# Minibinder design review: a Weeksellaceae DUF721 protein

The target was a DUF721 domain-containing protein from Weeksellaceae.

Target sequence: MRKKKREFVASELVKTFAQNHQFEDKLFAFEIKDFLQSLPRSGLQGEIERISIREGSLLLKLRSPLLRHELRMRKSQYLGILQEKYGKEKIAELLIF

Starting minibinder sequence: SNEEKVESLVGMAANALPYLSKKTQKKVNKVVEKAKADVEAAGPGALGLIPTILADSREALKGLPRKGKYIMNVLRSEAEDILQ

Predicted complex (target, then binder):
């Protein structure tokens, strides 16, 4: 009985933390999407299929395989732009899919 | 269940509250309270409430052009995931 109650409370707390973190990351991801699409000559307008934040990594799913390859070739440049804007503590890595 | 899925969307709208002025919080709270009651009443048909919840949320957030835009993008994204 106590083990059952404790496990239920712990599971409920983990779900609550995940939901709160999920909302904040989704909100931030859409702000970042706007910023990336505003960059001149990026070619990202209308090309970002999905964007998410996961443990300091920005995950960017692109519609075009060619753009995906090109962005990977410039990964350090784009990561630097993002880190200058938002801070290394907010965005530690850029993953392009 | 369909109710749980739609309650997740309603919960995301409620998660926006700390980012809002008191005036906008009152509007969003009304949307959340109505949506909770509507989901309970609709039961298995709760998925049909998603367009109403999104429309009510957009109306409540109308006075917040940038922050409201991002919040609505989050809500629309969750709704799309639910309806997949």
């Amino acid at each position: 009985m106590r083990k059952k109650k404790r496990e239920f409370v712990a599971s409920e707390l983990v779900k609550t933390f995940a939901q709160n973190h999920q909302f904040e990351d989704k909100l931030f991801a859409f702000e970042i999407k706007d910023f990336l699409q505003s960059l001149p000559r990026s070619g990202l307008q209308g090309e970002i299929e999905r964007i998410s934040i996961r443990e300091g990594s920005l995950l960017l799913k692109l519609r075009s395989p060619l753009l995906r390859h090109e962005l990977r070739m410039r990964k350090s440049q784009y990561l630097g732009i993002l880190q200058e804007k938002y801070g290394k503590e907010k965005i530690a890595e850029l993953l392009i899919f | 269940s369909n109710e749980e899925k739609v309650e997740s969307l309603v919960g995301m709208a409620a998660n926006a509250l700390p980012y809002l002025s008191k005036k906008t919080q009152k509007k969003v709270n009304k949307v959340v309270e109505k949506a909770k009651a509507d989901v309970e009443a609709a039961g298995p048909g709760a998925l049909g409430l998603i367009p109403t919840i999104l429309a009510d949320s957009r109306e409540a957030l109308k006075g917040l052009p940038r922050k409201g835009k991002y919040i609505m993008n989050v809500l629309r994204s969750e709704a799309e995931d639910i309806l997949q």

All structures and changes in binding described here were predicted by computer, and none was measured in the lab.

## Step 1: A16I/S77F/E78Y

The starting design was the first template for substitutions. Its A16, on helix 1, lay against target F23; on helix 4, S77 met target F30 and E78 had no steady partner. The A16I/S77F/E78Y variant was predicted to bind far worse. It could not be placed reliably on the target and was dropped. Added bulk may have crowded the interface, but this step did not isolate a cause.

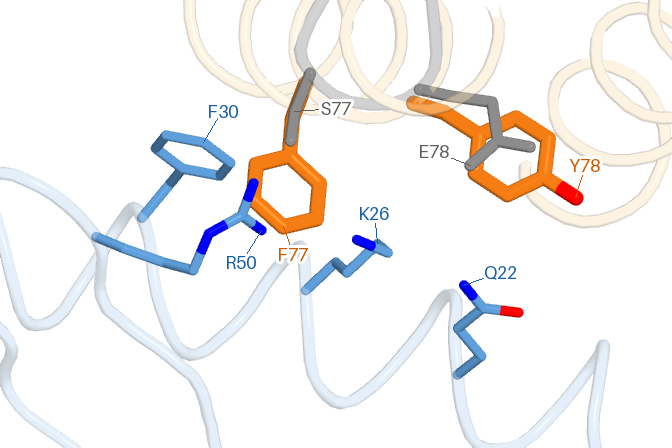
S77F and E78Y overlaid on the template's pose near target Q22, K26, F30 and R50, with old side chains gray, new ones orange and target residues blue. These views use one predicted model apiece and draw its polar contacts as dashes; the text goes by what most predictions agree on, which may be fewer bonds.

## Step 2: V10I/V32I/N73E

Binder V10 on helix 1 and V32 on helix 2 made no lasting target contact, while N73 on helix 4 touched target F30. For predicted binding, V10I/V32I/N73E was essentially inconsequential, and the template stayed. Neither isoleucine gained a partner, and E73 still met F30, suggesting that another polar side chain could serve there.

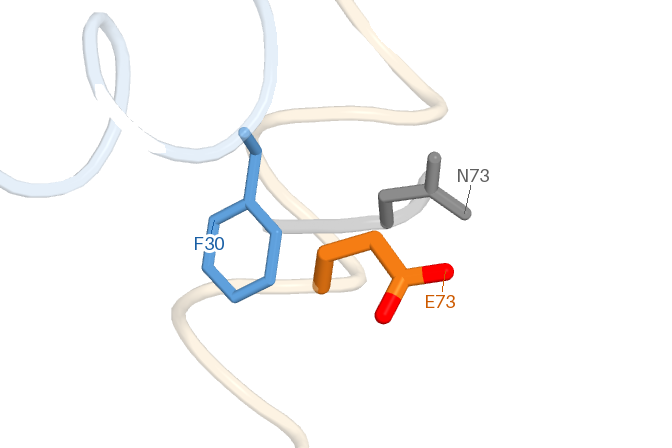
N73E beside target F30.

## Step 3: R66K/N73E/D81E

On binder helix 4, R66 had no steady contact, N73 touched target F30, and D81 formed a salt bridge with target R50. In the model, R66K/N73E/D81E engaged the target about as strongly as the template did, and it was not adopted. K66 grazed target D34, E73 stayed against F30, and E81 paired with target K26 instead of R50, plausibly an even trade.

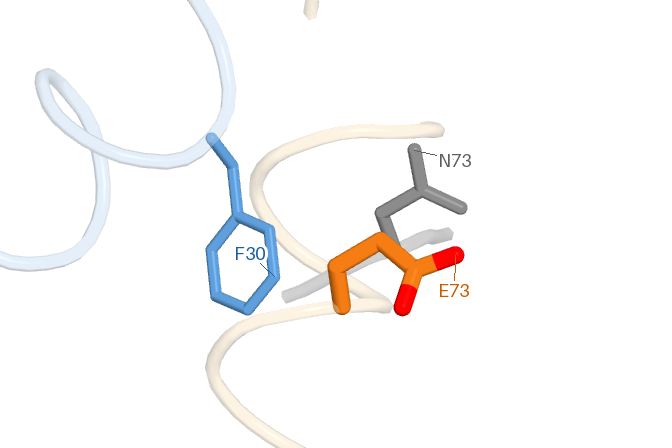
The N73E substitution with target F30.

## Step 4: N15D

Binder N15, on helix 1, rested against target F23. Under N15D, interaction with the target was predicted to be strongly disfavoured, and no dependable binding mode emerged. Aspartate is nearly the same size as asparagine, so the likely cause was its negative charge or the loss of the amide's hydrogen-bond donor.

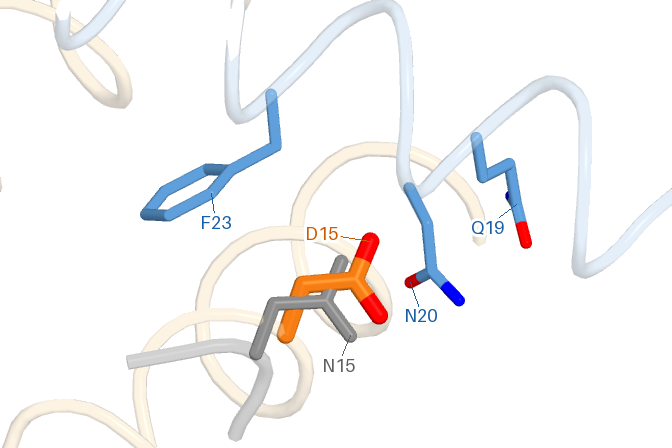
N15D near target Q19, N20 and F23.

## Step 5: A16L

A16L enlarged the helix 1 side chain whose methyl group met target F23. Computed binding strength seemed far lower than for the template. The variant's position on the target was uncertain, but the result suggested that the space beside F23 was too tight for leucine, however well a hydrophobic group might otherwise suit an aromatic ring.

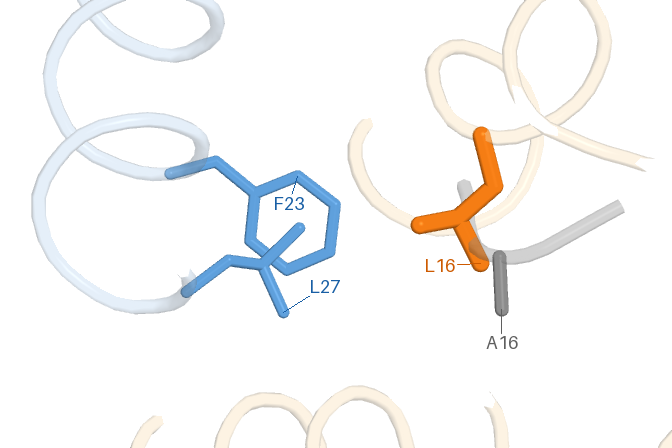
A16L near target F23 and L27.

## Step 6: M12V

Binder M12, on helix 1, lay along target K26. The M12V variant was assessed next, and its predicted binding was on par with the template's. The shorter, branched valine touched target F23 instead, so one nonpolar contact may have replaced another. The template kept methionine.

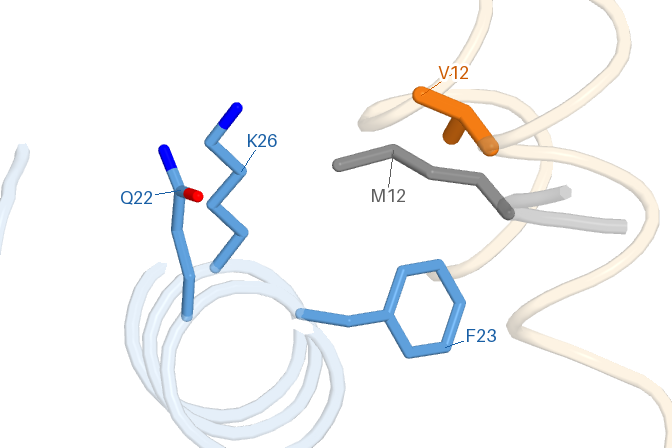
M12V with target Q22, F23 and K26.

## Step 7: N15G/K69Y/E78K

Binder N15 touched target F23, K69 on helix 4 formed a salt bridge with target D34, and E78 had no regular partner. The N15G/K69Y/E78K variant was expected to bind worse than the template. Its contacts could not be assigned with confidence. Glycine may have loosened helix 1, and tyrosine could not keep the salt bridge, but these effects were not separated.

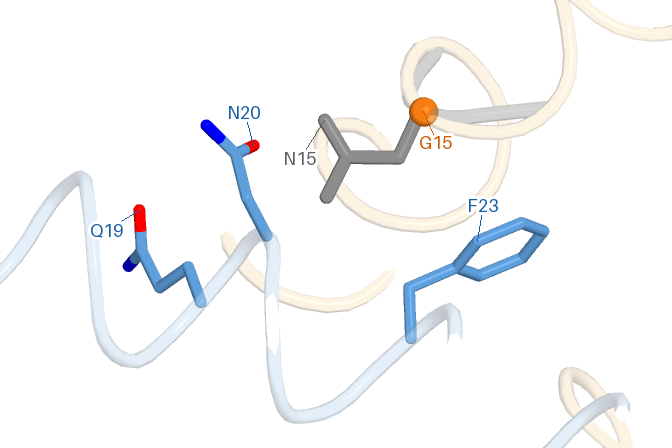
N15G superimposed on the template's pose, with target Q19, N20 and F23.

## Step 8: M12F/A16W/Y70R

Binder M12 and A16 met target K26 and F23, respectively. Y70, on helix 4, lay across target L27, F30, E31 and D34 and hydrogen-bonded to D34. For modelled binding, M12F/A16W/Y70R was very harmful, leaving no well-defined complex. Crowding at position 16 would agree with step 5, although the other substitutions could also have contributed.

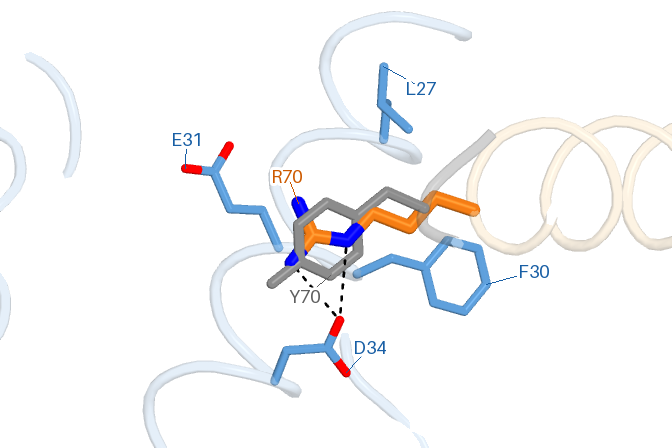
Y70R among target L27, F30, E31 and D34.

## Step 9: M12W/Y70W/N73F

M12W/Y70W/N73F put large aromatics where the binder had touched target K26, the L27-to-D34 patch and F30, respectively. The variant was predicted to engage the target less strongly than the template did. No trustworthy arrangement was obtained. The rings may have fitted poorly, and tryptophan lacked the hydroxyl that Y70 had offered target D34.

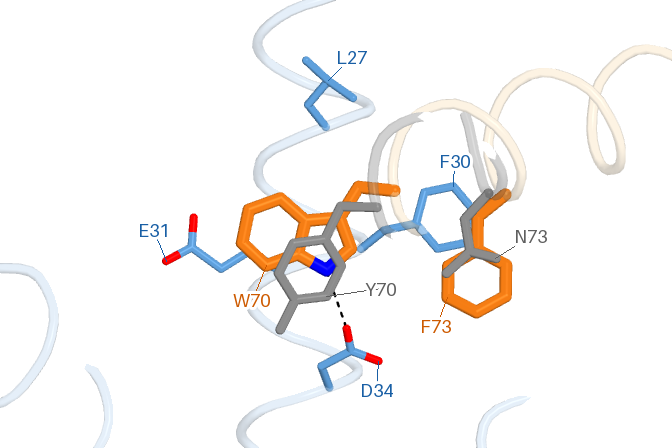
Y70W and N73F with target L27, F30, E31 and D34.

## Step 10: N73A/V74L/S77R

Binder N73, V74 and S77 all contacted target F30 from helix 4, and V74 also reached target F23, K26 and L27. Under N73A/V74L/S77R, the computed interaction was heavily disfavoured. The binder's placement was unresolved. Leucine may have overfilled the valine's site, and arginine may have been repelled by target K26 and R50, but neither was tested alone.

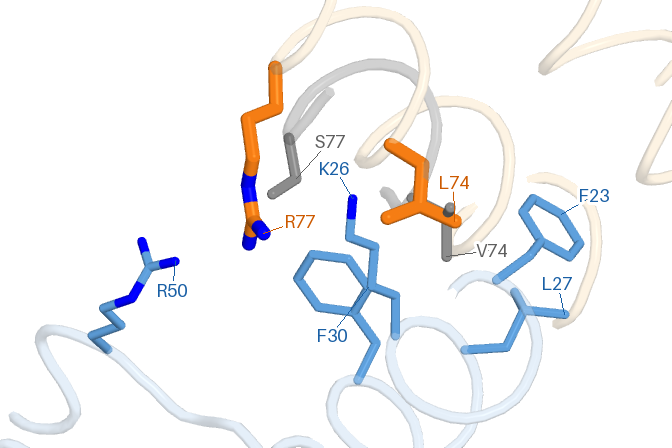
V74L and S77R near target F23, K26, L27, F30 and R50.

## Step 11: A16W

A16W replaced the binder's small contact with target F23 by the largest side chain. Predicted binding strength appeared much lower than for the template, with no credible bound geometry. Together with A16L, this suggested that helix 1 needed a small residue here to approach the target closely.

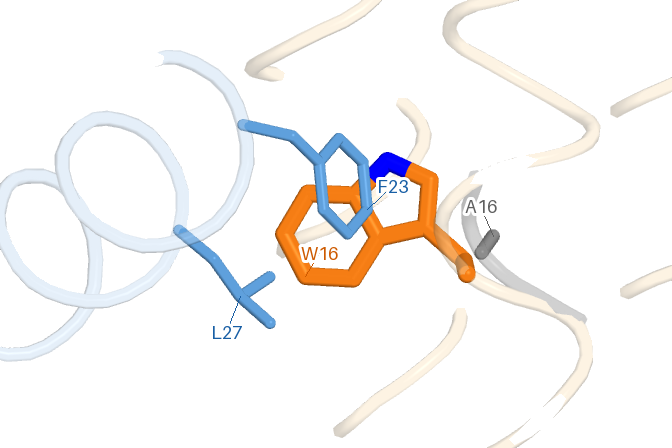
A16W laid onto the template's pose beside target F23 and L27.

## Step 12: N73M

Binder N73 sat against the ring of target F30. When N73M was assessed, its modelled binding was weaker than the template's, and its contacts were uncertain. Since glutamate had been tolerated in steps 2 and 3, length alone was an unlikely explanation; the position may have preferred a polar group.

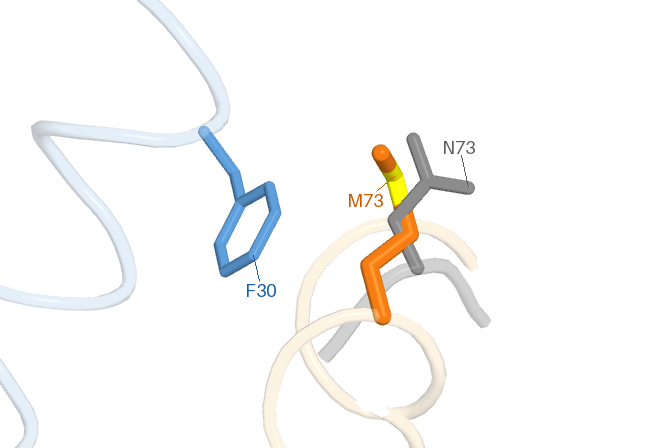
N73M next to target F30.

## Step 13: V74W

Binder V74 nestled among target F23, K26, L27 and F30. The V74W variant was predicted to bind far worse than the template and had no reliable fit to the target. Valine probably filled this central site already, leaving too little room for an indole ring.

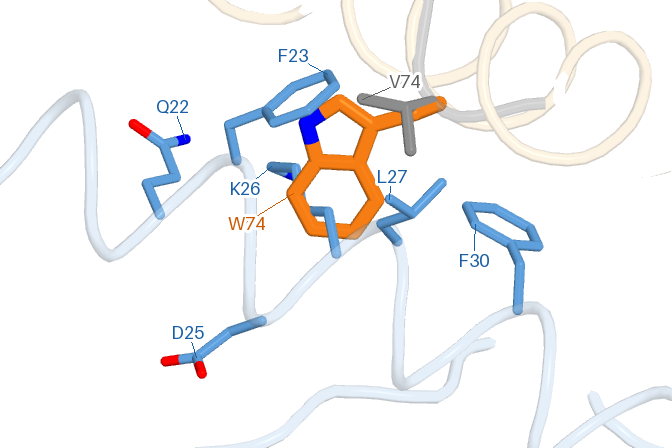
V74W overlaid on the template's pose among target Q22, F23, D25, K26, L27 and F30.

## Step 14: Y19K

Binder Y19, on helix 1, contacted target F23 and E24 and hydrogen-bonded to the latter. For predicted binding, Y19K made little difference. Lysine lay against target F23 and L27 and formed a salt bridge with E24, apparently covering both roles of the tyrosine. Binder N15 also reached target N20, and binder D81 paired with target K26, but the template remained unchanged.

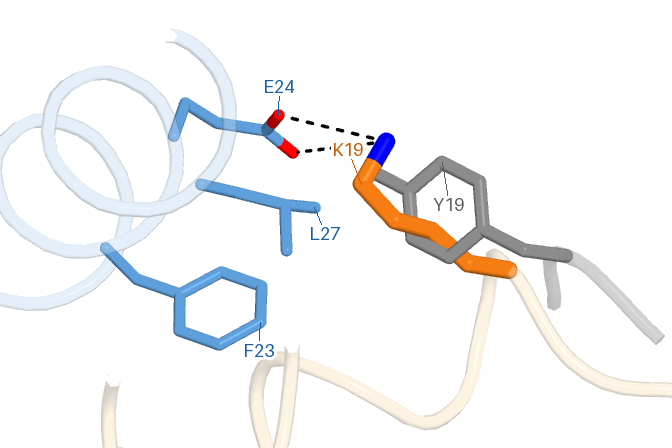
Y19K with target F23, E24 and L27.

## Step 15: N15S

N15S shortened the polar helix 1 residue that touched target F23. The variant engaged the target more strongly in the model than the template did, and became the new template. Serine kept the F23 contact while also touching and hydrogen-bonding to target N20. Elsewhere, binder S8 gained a backbone hydrogen bond with target Q19, and binder D81 a salt bridge with target K26. A small, neutral hydroxyl group probably let the helix settle closer, offering a donor that aspartate and glycine side chains lacked.

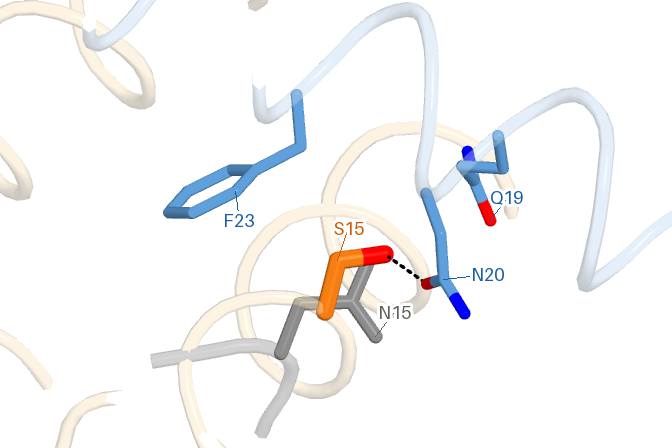
N15S beside target Q19, N20 and F23.

## Step 16: Y70L

In the new template, binder Y70 touched target F30, E31 and D34, with a hydrogen bond to D34. Under Y70L, the interaction was predicted to be favoured, and the substitution was carried forward with N15S. Leucine retained only the F30 contact, so the contacts alone did not explain the gain. A compact, helix-friendly hydrophobic residue may have suited the site better than tyrosine.

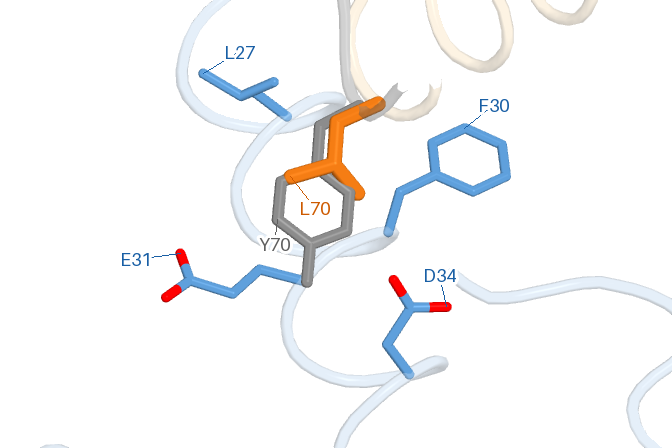
Y70L near target L27, F30, E31 and D34.

## Step 17: K67R/S77D/E78T

On binder helix 4, K67 had no steady partner, S77 touched target F30 and now hydrogen-bonded to target K26, and E78 brushed K26. Predicted binding strength for K67R/S77D/E78T seemed higher than for the template, and all three substitutions were kept. D77 stayed against F30 and formed salt bridges with target K26 and R50, while R67 and T78 added no new contacts. Charge pairing at position 77 was the likeliest explanation, though no variant isolated it.

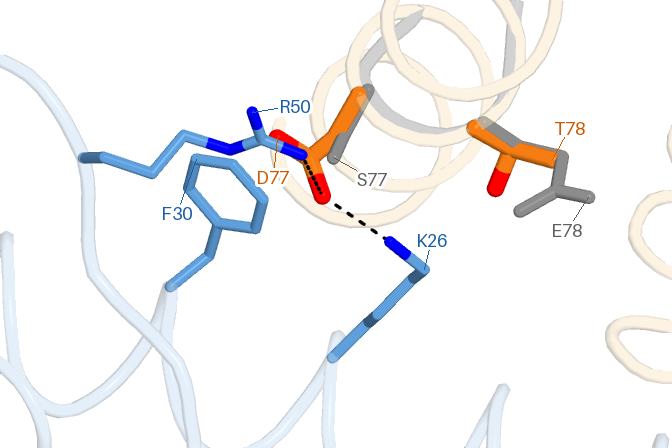
S77D and E78T with target K26, F30 and R50.

## Step 18: M12T/N73T/D77Q

Binder M12 now lay against target Q22, F23 and K26. Binder N73 and D77 touched target F30, with D77 also bridging to target K26 and R50. The M12T/N73T/D77Q variant was assessed, and its computed binding was far weaker than the template's. T12 kept only F23, T73 still met F30, and Q77 merely skimmed F30 and R50. Binder D81 also lost its salt bridge with K26. A backbone hydrogen bond between binder S8 and target Q19 and contact between binder V74 and F30 did not compensate. Lost charge pairing and thinner packing probably shared responsibility.

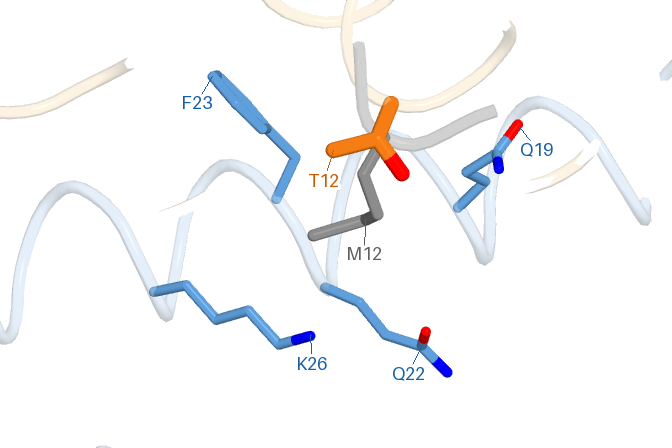
M12T near target Q19, Q22, F23 and K26.

## Step 19: N73V

Binder N73 still rested on target F30 in the template. The N73V variant was predicted to bind worse and was set aside. Valine also touched F30, so the contacts gave no clear reason. A preference for polarity would fit both this result and N73M, as well as the tolerance of glutamate.

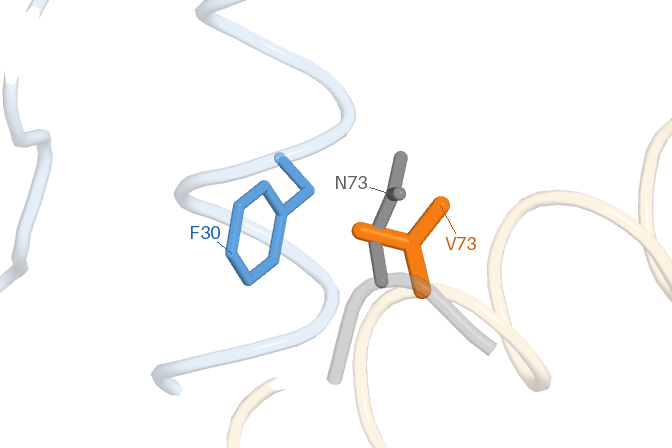
N73V beside target F30.

## The resulting design

The best design of the series came from step 17 and carried N15S/K67R/Y70L/S77D/E78T. It was predicted to bind far better than the starting design, with a confidently modelled interface.

Final sequence: SNEEKVESLVGMAASALPYLSKKTQKKVNKVVEKAKADVEAAGPGALGLIPTILADSREALKGLPRRGKLIMNVLRDTAEDILQ

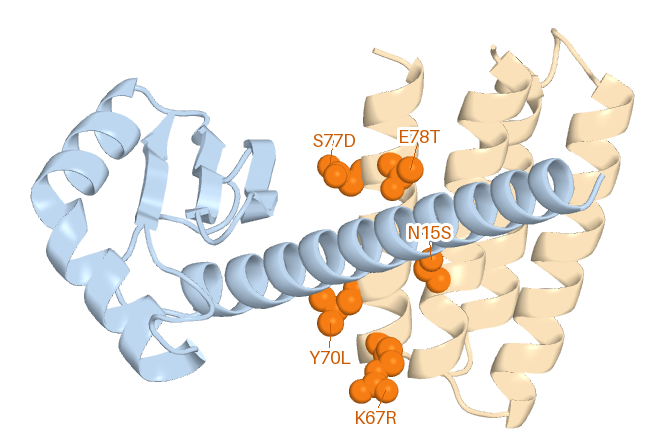
The whole final complex, with the target pale blue, the binder pale orange and side chains that differ from the start as orange spheres.

## What this target wants from a binder

The predictions favoured close packing of binder helices 1 and 4 around the target's helical patch of F23, L27 and F30. Binder M12, S15, A16, Y19, I71 and V74 surrounded F23, while binder L70, N73 and D77 met F30. Modest side chains did best at the core: alanine at 16, valine at 74 and leucine at 70. Positions 12 and 19 were more forgiving, accepting valine and lysine, respectively.

Around that core, the models favoured a small, neutral hydrogen-bonding residue at binder position 15, facing target N20, and a polar residue such as asparagine or glutamate at 73. In the best design, acidic residues at 77 and 81 paired with target K26 and R50, binder K69 paired with target D34, and binder G11 made a backbone hydrogen bond with target Q19.

The single substitutions argued against bulk at 16, tryptophan at 74, aspartate at 15 and hydrophobic replacements at 73. Removing the negative charge at 77, or placing a bulky or positive residue there, also accompanied large predicted losses, although only in combination with other substitutions.